Side-chain requirements for a minibinder against UBX domain-containing protein 4

The site on UBX domain-containing protein 4 poses a problem of mixed chemistry. Its mostly helical surface sets a few aromatic rings among threonine, serine and amide side chains, together with several arginines and lysines. A binder has to cover the nonpolar parts while finding partners for the polar groups it shields from water. Every structure and binding outcome described here is a computational prediction, not a measurement.

Target sequence: MESTCKIDKQKGGGDLGCHQKILQLQNLLHLLWKRKRHELSSLPIRPATKTEQMRECLRSLKQNHKEDDAKVKRAFQTLLTFVGNVARNPDEEKYRKIRLTNQSFQDRVGSFKGGIEFLELCEFERVEGSEFLFLPRDKVDMAVLNSAGSELDSAIKNPFFGVL

Starting minibinder, 64 residues: QSFFNIFDLKPGISMLDVLDELKNLGVPEEKIDKLFEVRSKSEVAEVLKDYPKAYRYMMRVLRQ

Co-folded model of the target and the binder:
Amino acid sequence: MESTCKIDKQKGGGDLGCHQKILQLQNLLHLLWKRKRHELSSLPIRPATKTEQMRECLRSLKQNHKEDDAKVKRAFQTLLTFVGNVARNPDEEKYRKIRLTNQSFQDRVGSFKGGIEFLELCEFERVEGSEFLFLPRDKVDMAVLNSAGSELDSAIKNPFFGVL
Amino acid sequence: QSFFNIFDLKPGISMLDVLDELKNLGVPEEKIDKLFEVRSKSEVAEVLKDYPKAYRYMMRVLRQ
């Protein structure tokens, strides 16, 4: 008499395979979405604009930290202040330098995936062997900074940012 | 004047230095976060009403 234990892998090592299949499916869906977006782009292939890269960076930051909306808003507000200070005072070197080892910077921005990358989109550079991000005066681009400010302001004020 | 920016600071003073000093003066992080939204010196005074040393520090470091 052969009994029917057909669902006995709810807690075995066999469930490692289920987790891998879920991760593989998620990766596949993401790749298919990226391919579809690429196919819907005009031909020839057009690189993303700086503004589009900024928006995607902020969207990804929010998506990766959904559990803490208050800290995401804090990160966006801090980024907006960095960008705004440079835009108002482009000749002032102190606003074009950010100490990466500063604890407040790390707590508000640096610990968030995408925080430093957004500053790099604004032309801040990682200085090798240094504890600073630095935006050289000749790399200050007011159109880039204005776009960054606009994208950050929209992300802060739109409760549906990153959801749709 | 129409756009008060609390982090529009005097020369030689960085925003990160101000955040660190406010923390050292005992200002809670939630109050520090509210300073990013203020639009006037009277709003700074309201946020920091229980932290008079921090308020005096802010008034010393703001550009105008």

In the starting design, the binder's N-terminal loop runs past target Thr81, Asn85, Lys94 and Tyr95. Its first helix lies against target Phe82, Asn102, Ser104 and Phe105, and its second faces target Lys73, Arg74, Gln77 and Arg108. Each round makes one or two replacements in the baseline, the best binder design so far, and is compared with it.

Round 1 combines I13W and D33Y, and the variant is far less likely to bind, by the model. Binder Ile13 only grazes target Lys94, whereas binder Asp33 rests against target Arg74 and forms a salt bridge with Arg108. The variant cannot be placed reliably on the target. Lost charge pairing and added bulk are both plausible causes, and the starting design remains the baseline.

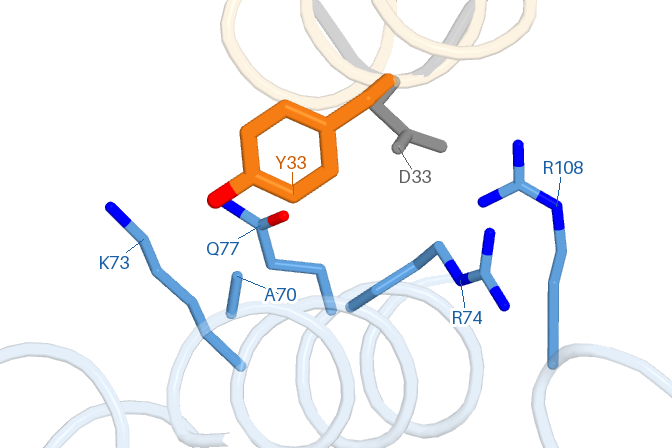
D33Y overlaid on the earlier pose, with the old side chain gray, the new one orange and target residues, including Arg74 and Arg108, blue. Only one of the repeated predictions is pictured each time, with dashes for its possible hydrogen bonds; the description keeps to bonds found in a majority of the models.

Round 2 makes F36L, which is expected to give a weaker binder. From the second helix, binder Phe36 lies across target Gln77, Thr78, Thr81 and Arg108. With leucine no dependable complex emerges, which suggests that a smaller, branched side chain cannot cover this patch as the flat ring does.

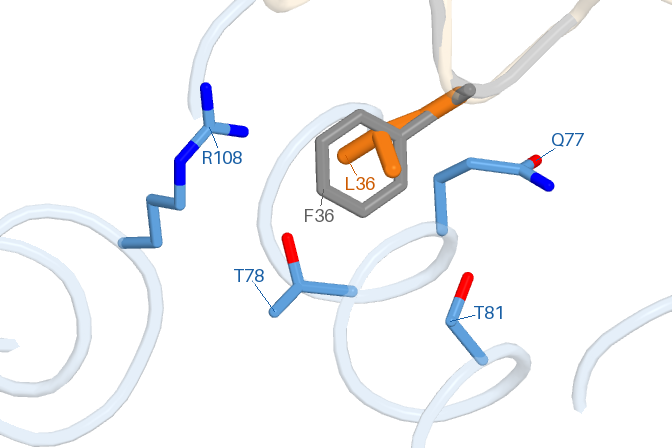
F36L with target Gln77, Thr78, Thr81 and Arg108.

In round 3, F7L and D20N together yield what is expected to be a much weaker binder. In the baseline, binder Phe7 touches target Thr81, and binder Asp20 hydrogen-bonds to target Asn102 and Ser104. The variant's position is uncertain, so the loss cannot be apportioned between the ring and the carboxylate.

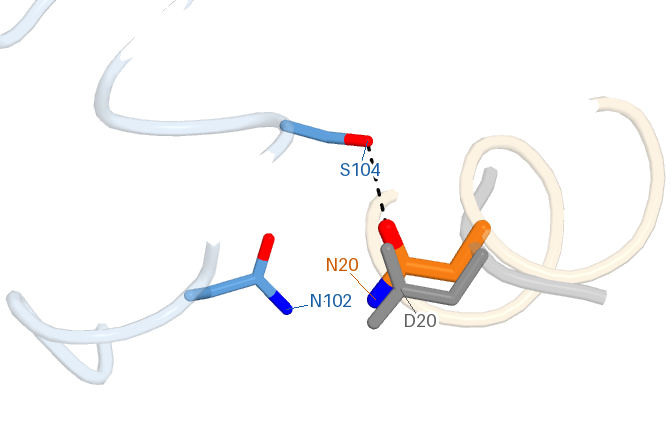
D20N with target Asn102 and Ser104.

Round 4 tests I32A, and by the model the design is less likely to bind. Binder Ile32 has only marginal contact with target Arg108, yet the alanine variant has no well-defined binding mode. The contacts do not explain this; the isoleucine may support the binder's own helix packing.

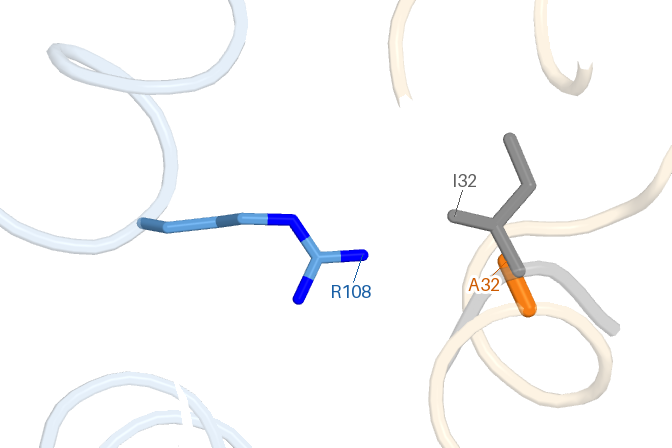
I32A with target Arg108.

Round 5 pairs F3Y with E29D, and the result is expected to be a stronger binder. Binder Phe3 has no stable partner, but Tyr3 hydrogen-bonds to the side chain and backbone of target Asn146 and lies against Gly149, Ser150 and Asp153. Shortening binder Glu29 removes its salt bridge to target Arg108. The loop also shifts, with binder Phe4 reaching target Leu80 and Gly84 while hydrogen bonds to target Asn85 and Lys94 are lost. The new hydroxyl plausibly anchors the loop, although neither replacement is tested alone. Both enter the baseline.

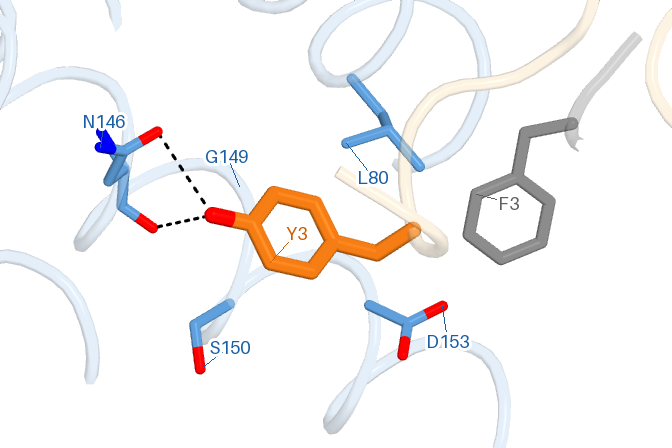
F3Y with target Asn146, Gly149, Ser150 and Asp153, the old binder overlaid on the new pose.

Round 6 introduces M15Q and D33V, leaving the design far less likely to bind, by the model. Binder Met15 covers target Thr81 and Phe82, and binder Asp33 pairs with target Arg108. No reliable placement is found for the variant. A polar amide beside the aromatic ring, or the missing acid beside the arginine, could be responsible.

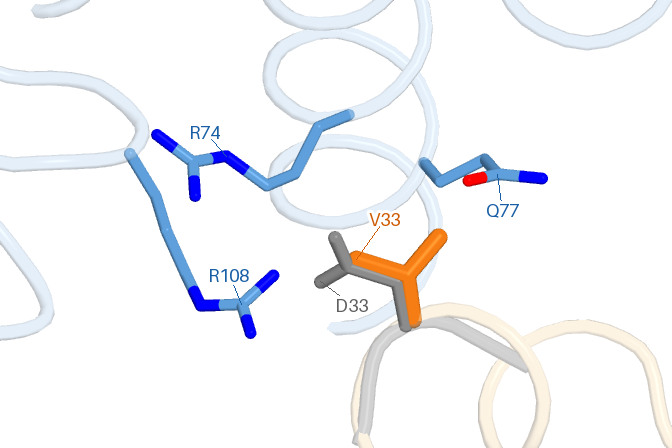
D33V overlaid on the earlier pose, with target Arg74, Gln77 and Arg108.

Round 7 makes D20N alone, and a weaker binder is expected. Binder Asp20 hydrogen-bonds to both target Asn102 and Ser104, whereas Asn20 keeps only the serine. The loop regains bonds to target Asn85 and Lys94, but binder Tyr3 and Phe4 lose some packing. A carboxylate, which accepts hydrogen bonds at both oxygens, appears to suit this pair of donors better than an amide.

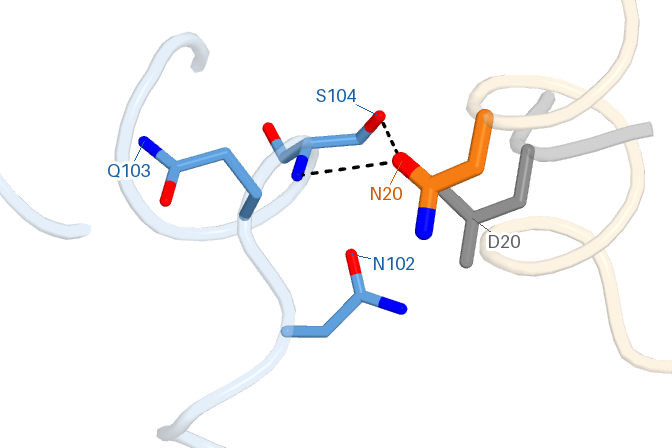
D20N with target Asn102, Gln103 and Ser104.

With L9Y in round 8, the model makes binding less likely. Binder Leu9 bonds to target Tyr95 through its backbone. Tyr9 keeps that bond and adds packing against the same residue, but binder Phe7 loses contact with target Thr81. The larger ring may gain its contact at the expense of the neighbouring loop.

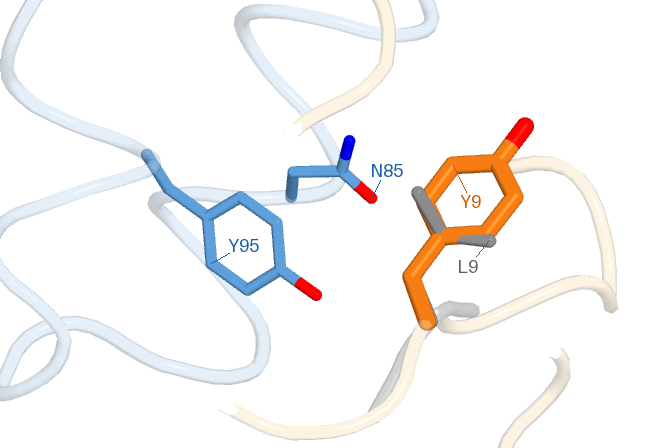
L9Y with target Asn85 and Tyr95.

Round 9 combines L9H and L16Y, which are expected to produce a much weaker binder. Binder Leu9 contributes its backbone bond to target Tyr95, while binder Leu16 sits among target Phe82, Asn102 and Phe105. The variant gives no trustworthy arrangement. Tyrosine may be too large for that aromatic patch, but the histidine could also contribute.

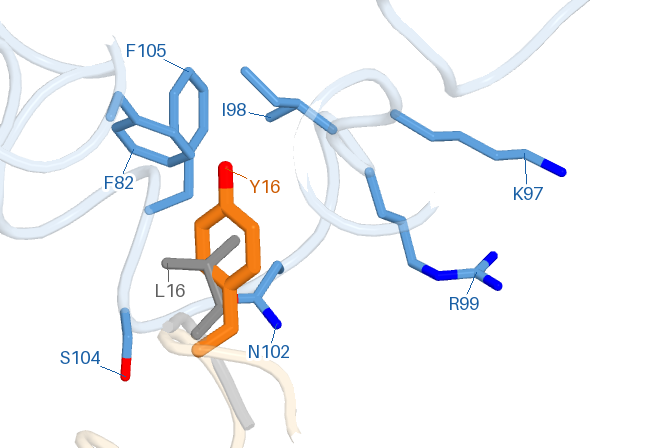
L16Y with target residues including Phe82, Asn102 and Phe105.

In round 10, L19N with R63L is far less likely to bind, by the model. Binder Leu19 leans on target Arg108, and binder Arg63, in the fourth helix, hydrogen-bonds to target Asn89. The replacements remove nonpolar surface at one site and a donor at the other. With the variant's placement unresolved, either could matter.

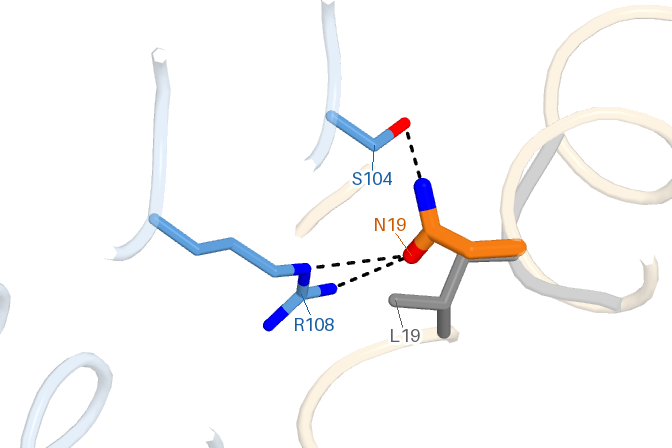
L19N with target Ser104 and Arg108.

Round 11 makes G12P, and the design is expected to be a stronger binder. Binder Gly12 forms a backbone hydrogen bond to target Lys94, whereas Pro12 only brushes target Glu92, Lys94 and Tyr95. The gains are next door: binder Pro11 settles against target Asn89 and Tyr95, and the backbone of binder Ile13 bonds to that tyrosine, although binder Tyr3 and Phe4 give up some contacts. Proline restricts the backbone and probably favors a useful loop shape. G12P is carried forward.

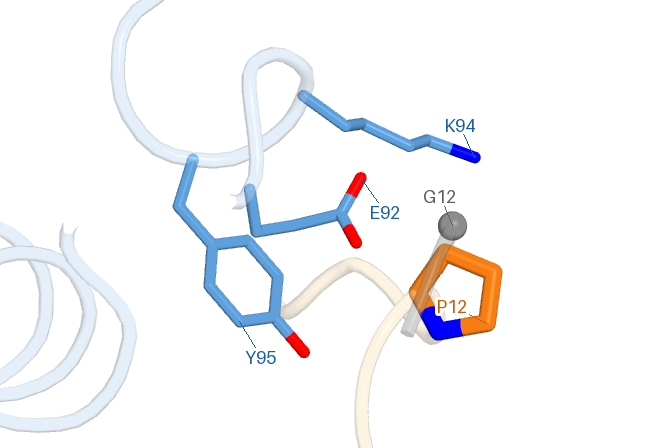
G12P with target Glu92, Lys94 and Tyr95.

Round 12 tests I13N, which by the model is about as likely to bind as the baseline. In place of the backbone bond from binder Ile13 to target Tyr95, Asn13 bonds to the backbone of target Lys97 and Arg99 and lies against Ile98 and Arg99. The loop gains backbone bonds to target Asn85 but loses contacts with target Thr81, Asn89 and Glu92. These changes seem to cancel, and the replacement is not kept.

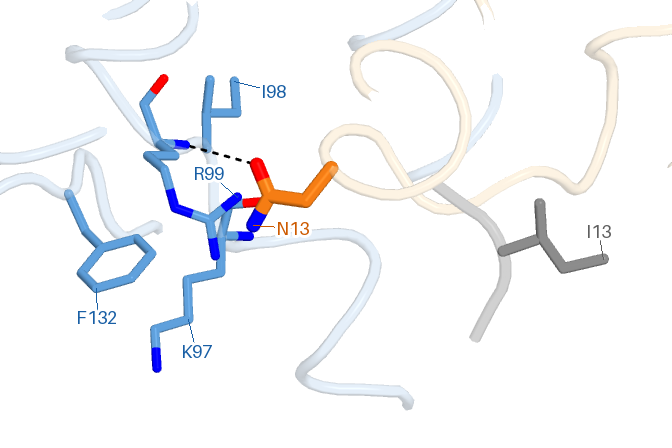
I13N with target Lys97, Ile98 and Arg99, the old binder overlaid on the new pose.

Round 13 brings together D33N and F36M, and a much weaker binder is expected. In this baseline, binder Asp33 forms salt bridges with both target Arg74 and Arg108, and binder Phe36 contacts target Gln77. The variant has no convincing bound position. It lacks both the charge and the ring, whose effects are not separated here.

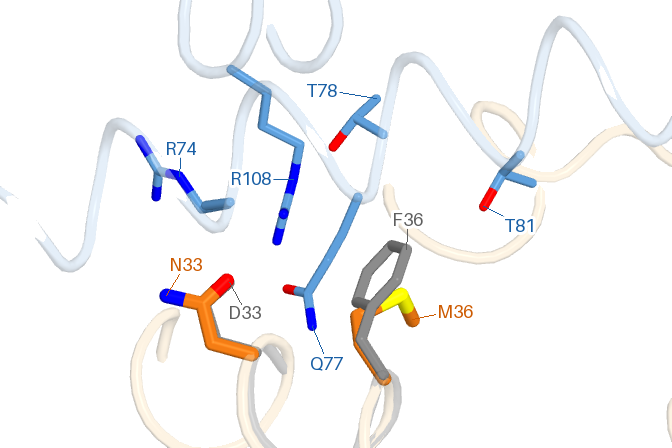
F36M and D33N overlaid on the earlier pose, with target Arg74, Gln77, Thr81 and Arg108.

In round 14, D20E makes the design far less likely to bind, by the model. Binder Glu20 retains the charge and the hydrogen bond to target Ser104, but loses the bond that aspartate makes to target Asn102. Asparagine loses the same bond, so the position appears to need both the carboxylate and its short reach.

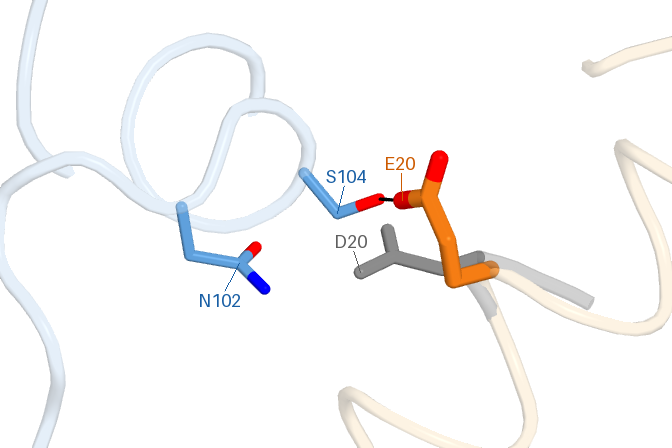
D20E with target Asn102 and Ser104.

Round 15 makes F36I, expected to be a much weaker binder. Binder Phe36 rests on target Gln77, while Ile36 scarcely reaches target Gln77, Thr78 or Arg108. Binder Leu19 gains contact with target Ser104, but the loop loses contacts with target Thr81, Arg88 and Asn89. As with leucine, an aliphatic side chain seems a poor substitute for the ring.

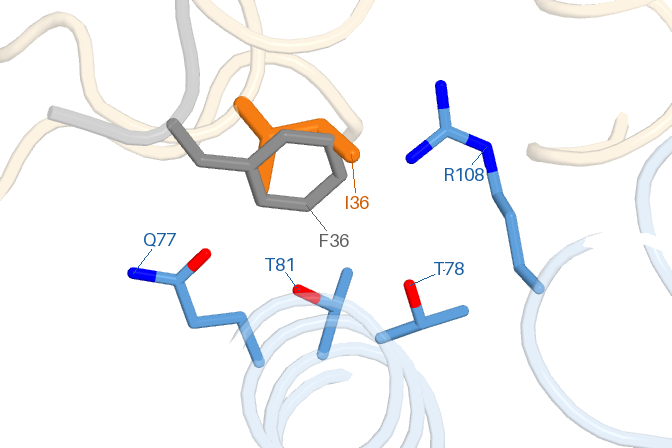
F36I with target Gln77, Thr78, Thr81 and Arg108.

Round 16 makes D8N, and by the model the design is far more likely to bind. Binder Asp8 lies against target Arg88 in a salt bridge. Asn8 instead hydrogen-bonds to target Asn85 and the backbone of target Thr81. Binder Phe4 takes up packing on that arginine, and the backbone of binder Phe7 also bonds to target Asn85, while binder Leu9 and Pro11 lose some contacts. An amide can donate a hydrogen bond to a backbone carbonyl, which a carboxylate cannot, and this probably seats the loop better on the target helix. D8N joins the baseline.

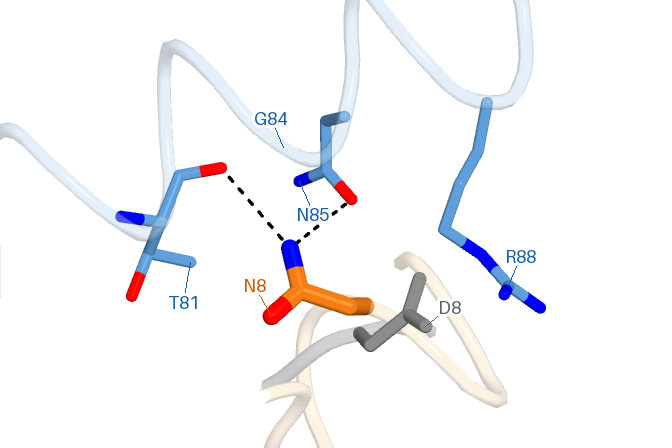
D8N with target Thr81, Gly84, Asn85 and Arg88.

Round 17 applies I13N to this baseline, and a much weaker binder is expected. Binder Ile13 only skims target Lys94, and Asn13 again engages target Lys97, Ile98 and Arg99. Binder Leu9 gains contacts, but binder Asn8 loses its bonds to target Thr81 and Asn85, and binder Phe4 leaves target Arg88. A replacement that is neutral in round 12 thus appears to compete with the loop arrangement that D8N brings.

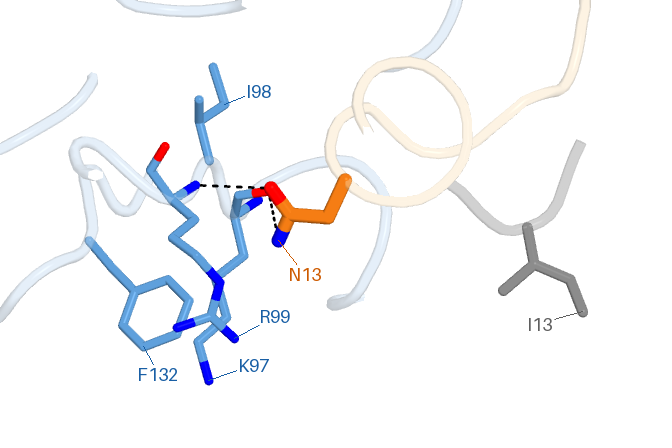
I13N with target Lys97, Ile98, Arg99 and Phe132, the old binder overlaid on the new pose.

Round 18 returns to D20N, and the variant is far less likely to bind, by the model. Binder Asp20 now bonds to the backbone of target Ser104 as well as to the Asn102 and Ser104 side chains. With asparagine the complex cannot be modelled with confidence, consistent with a need for the carboxylate among these donors.

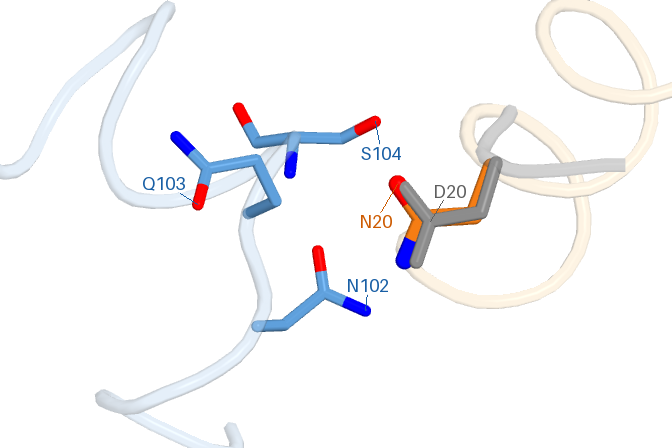
D20N overlaid on the earlier pose, with target Asn102, Gln103 and Ser104.

Round 19 pairs I13N with K41Y, giving what is expected to be a much weaker binder. Binder position 41, in the third helix, has no lasting target contact with either side chain. Binder Asn13 trades the isoleucine's slight contact with target Lys94 for target Ile98 and Arg99, while binder Tyr3, Phe4 and Phe36 lose packing on target Asp153, Arg88 and Thr81, respectively. Round 17 suggests that I13N could account for the result, leaving the effect of K41Y unknown.

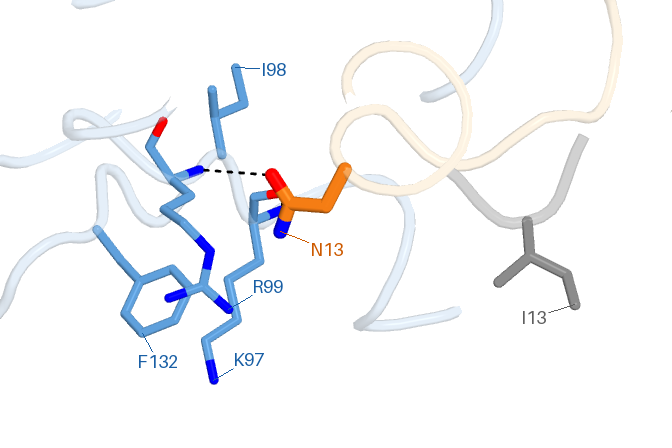
I13N near target Lys97, Ile98 and Arg99, the old binder overlaid on the new pose.

The best design is that of round 16, which carries F3Y, D8N, G12P and E29D and is expected to be a much stronger binder than the starting design.

Final sequence: QSYFNIFNLKPPISMLDVLDELKNLGVPDEKIDKLFEVRSKSEVAEVLKDYPKAYRYMMRVLRQ

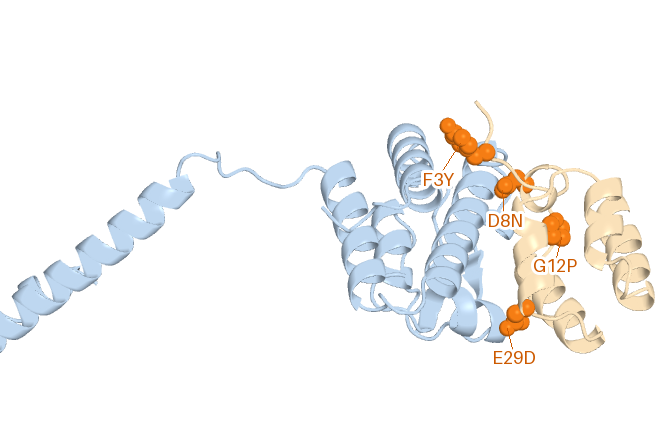
The whole final complex, with the target pale blue, the binder pale orange and side chains that differ from the start as orange spheres.

The predictions favor a binder whose helices combine fitted nonpolar side chains with precisely placed acids. On the first helix, binder Met15, Leu16 and Leu19 cover the surface around target Phe82, Phe105 and Arg108, and position 20 calls for aspartate to bridge target Asn102 and Ser104. On the second, binder position 36 favors phenylalanine over leucine or isoleucine, while binder Asp29, Asp33 and Glu37 pair with target Arg74, Arg108 and Lys73, respectively. The evidence is firmest at positions 20 and 36, since positions 15, 16, 19, 29 and 33 change only in paired replacements and position 37 is untested.

In the binder's loop, the predictions favor asparagine at position 8 for hydrogen bonds to target Thr81 and Asn85, proline at 12 to restrain the backbone, and probably tyrosine at 3 near target Asp153. They argue against neutralizing or lengthening binder Asp20, trimming Ile32, removing the Phe36 ring or placing tyrosine at 9. They also disfavor asparagine at 13 once Asn8 is present, where new local contacts seem not to repay what the rest of the loop loses.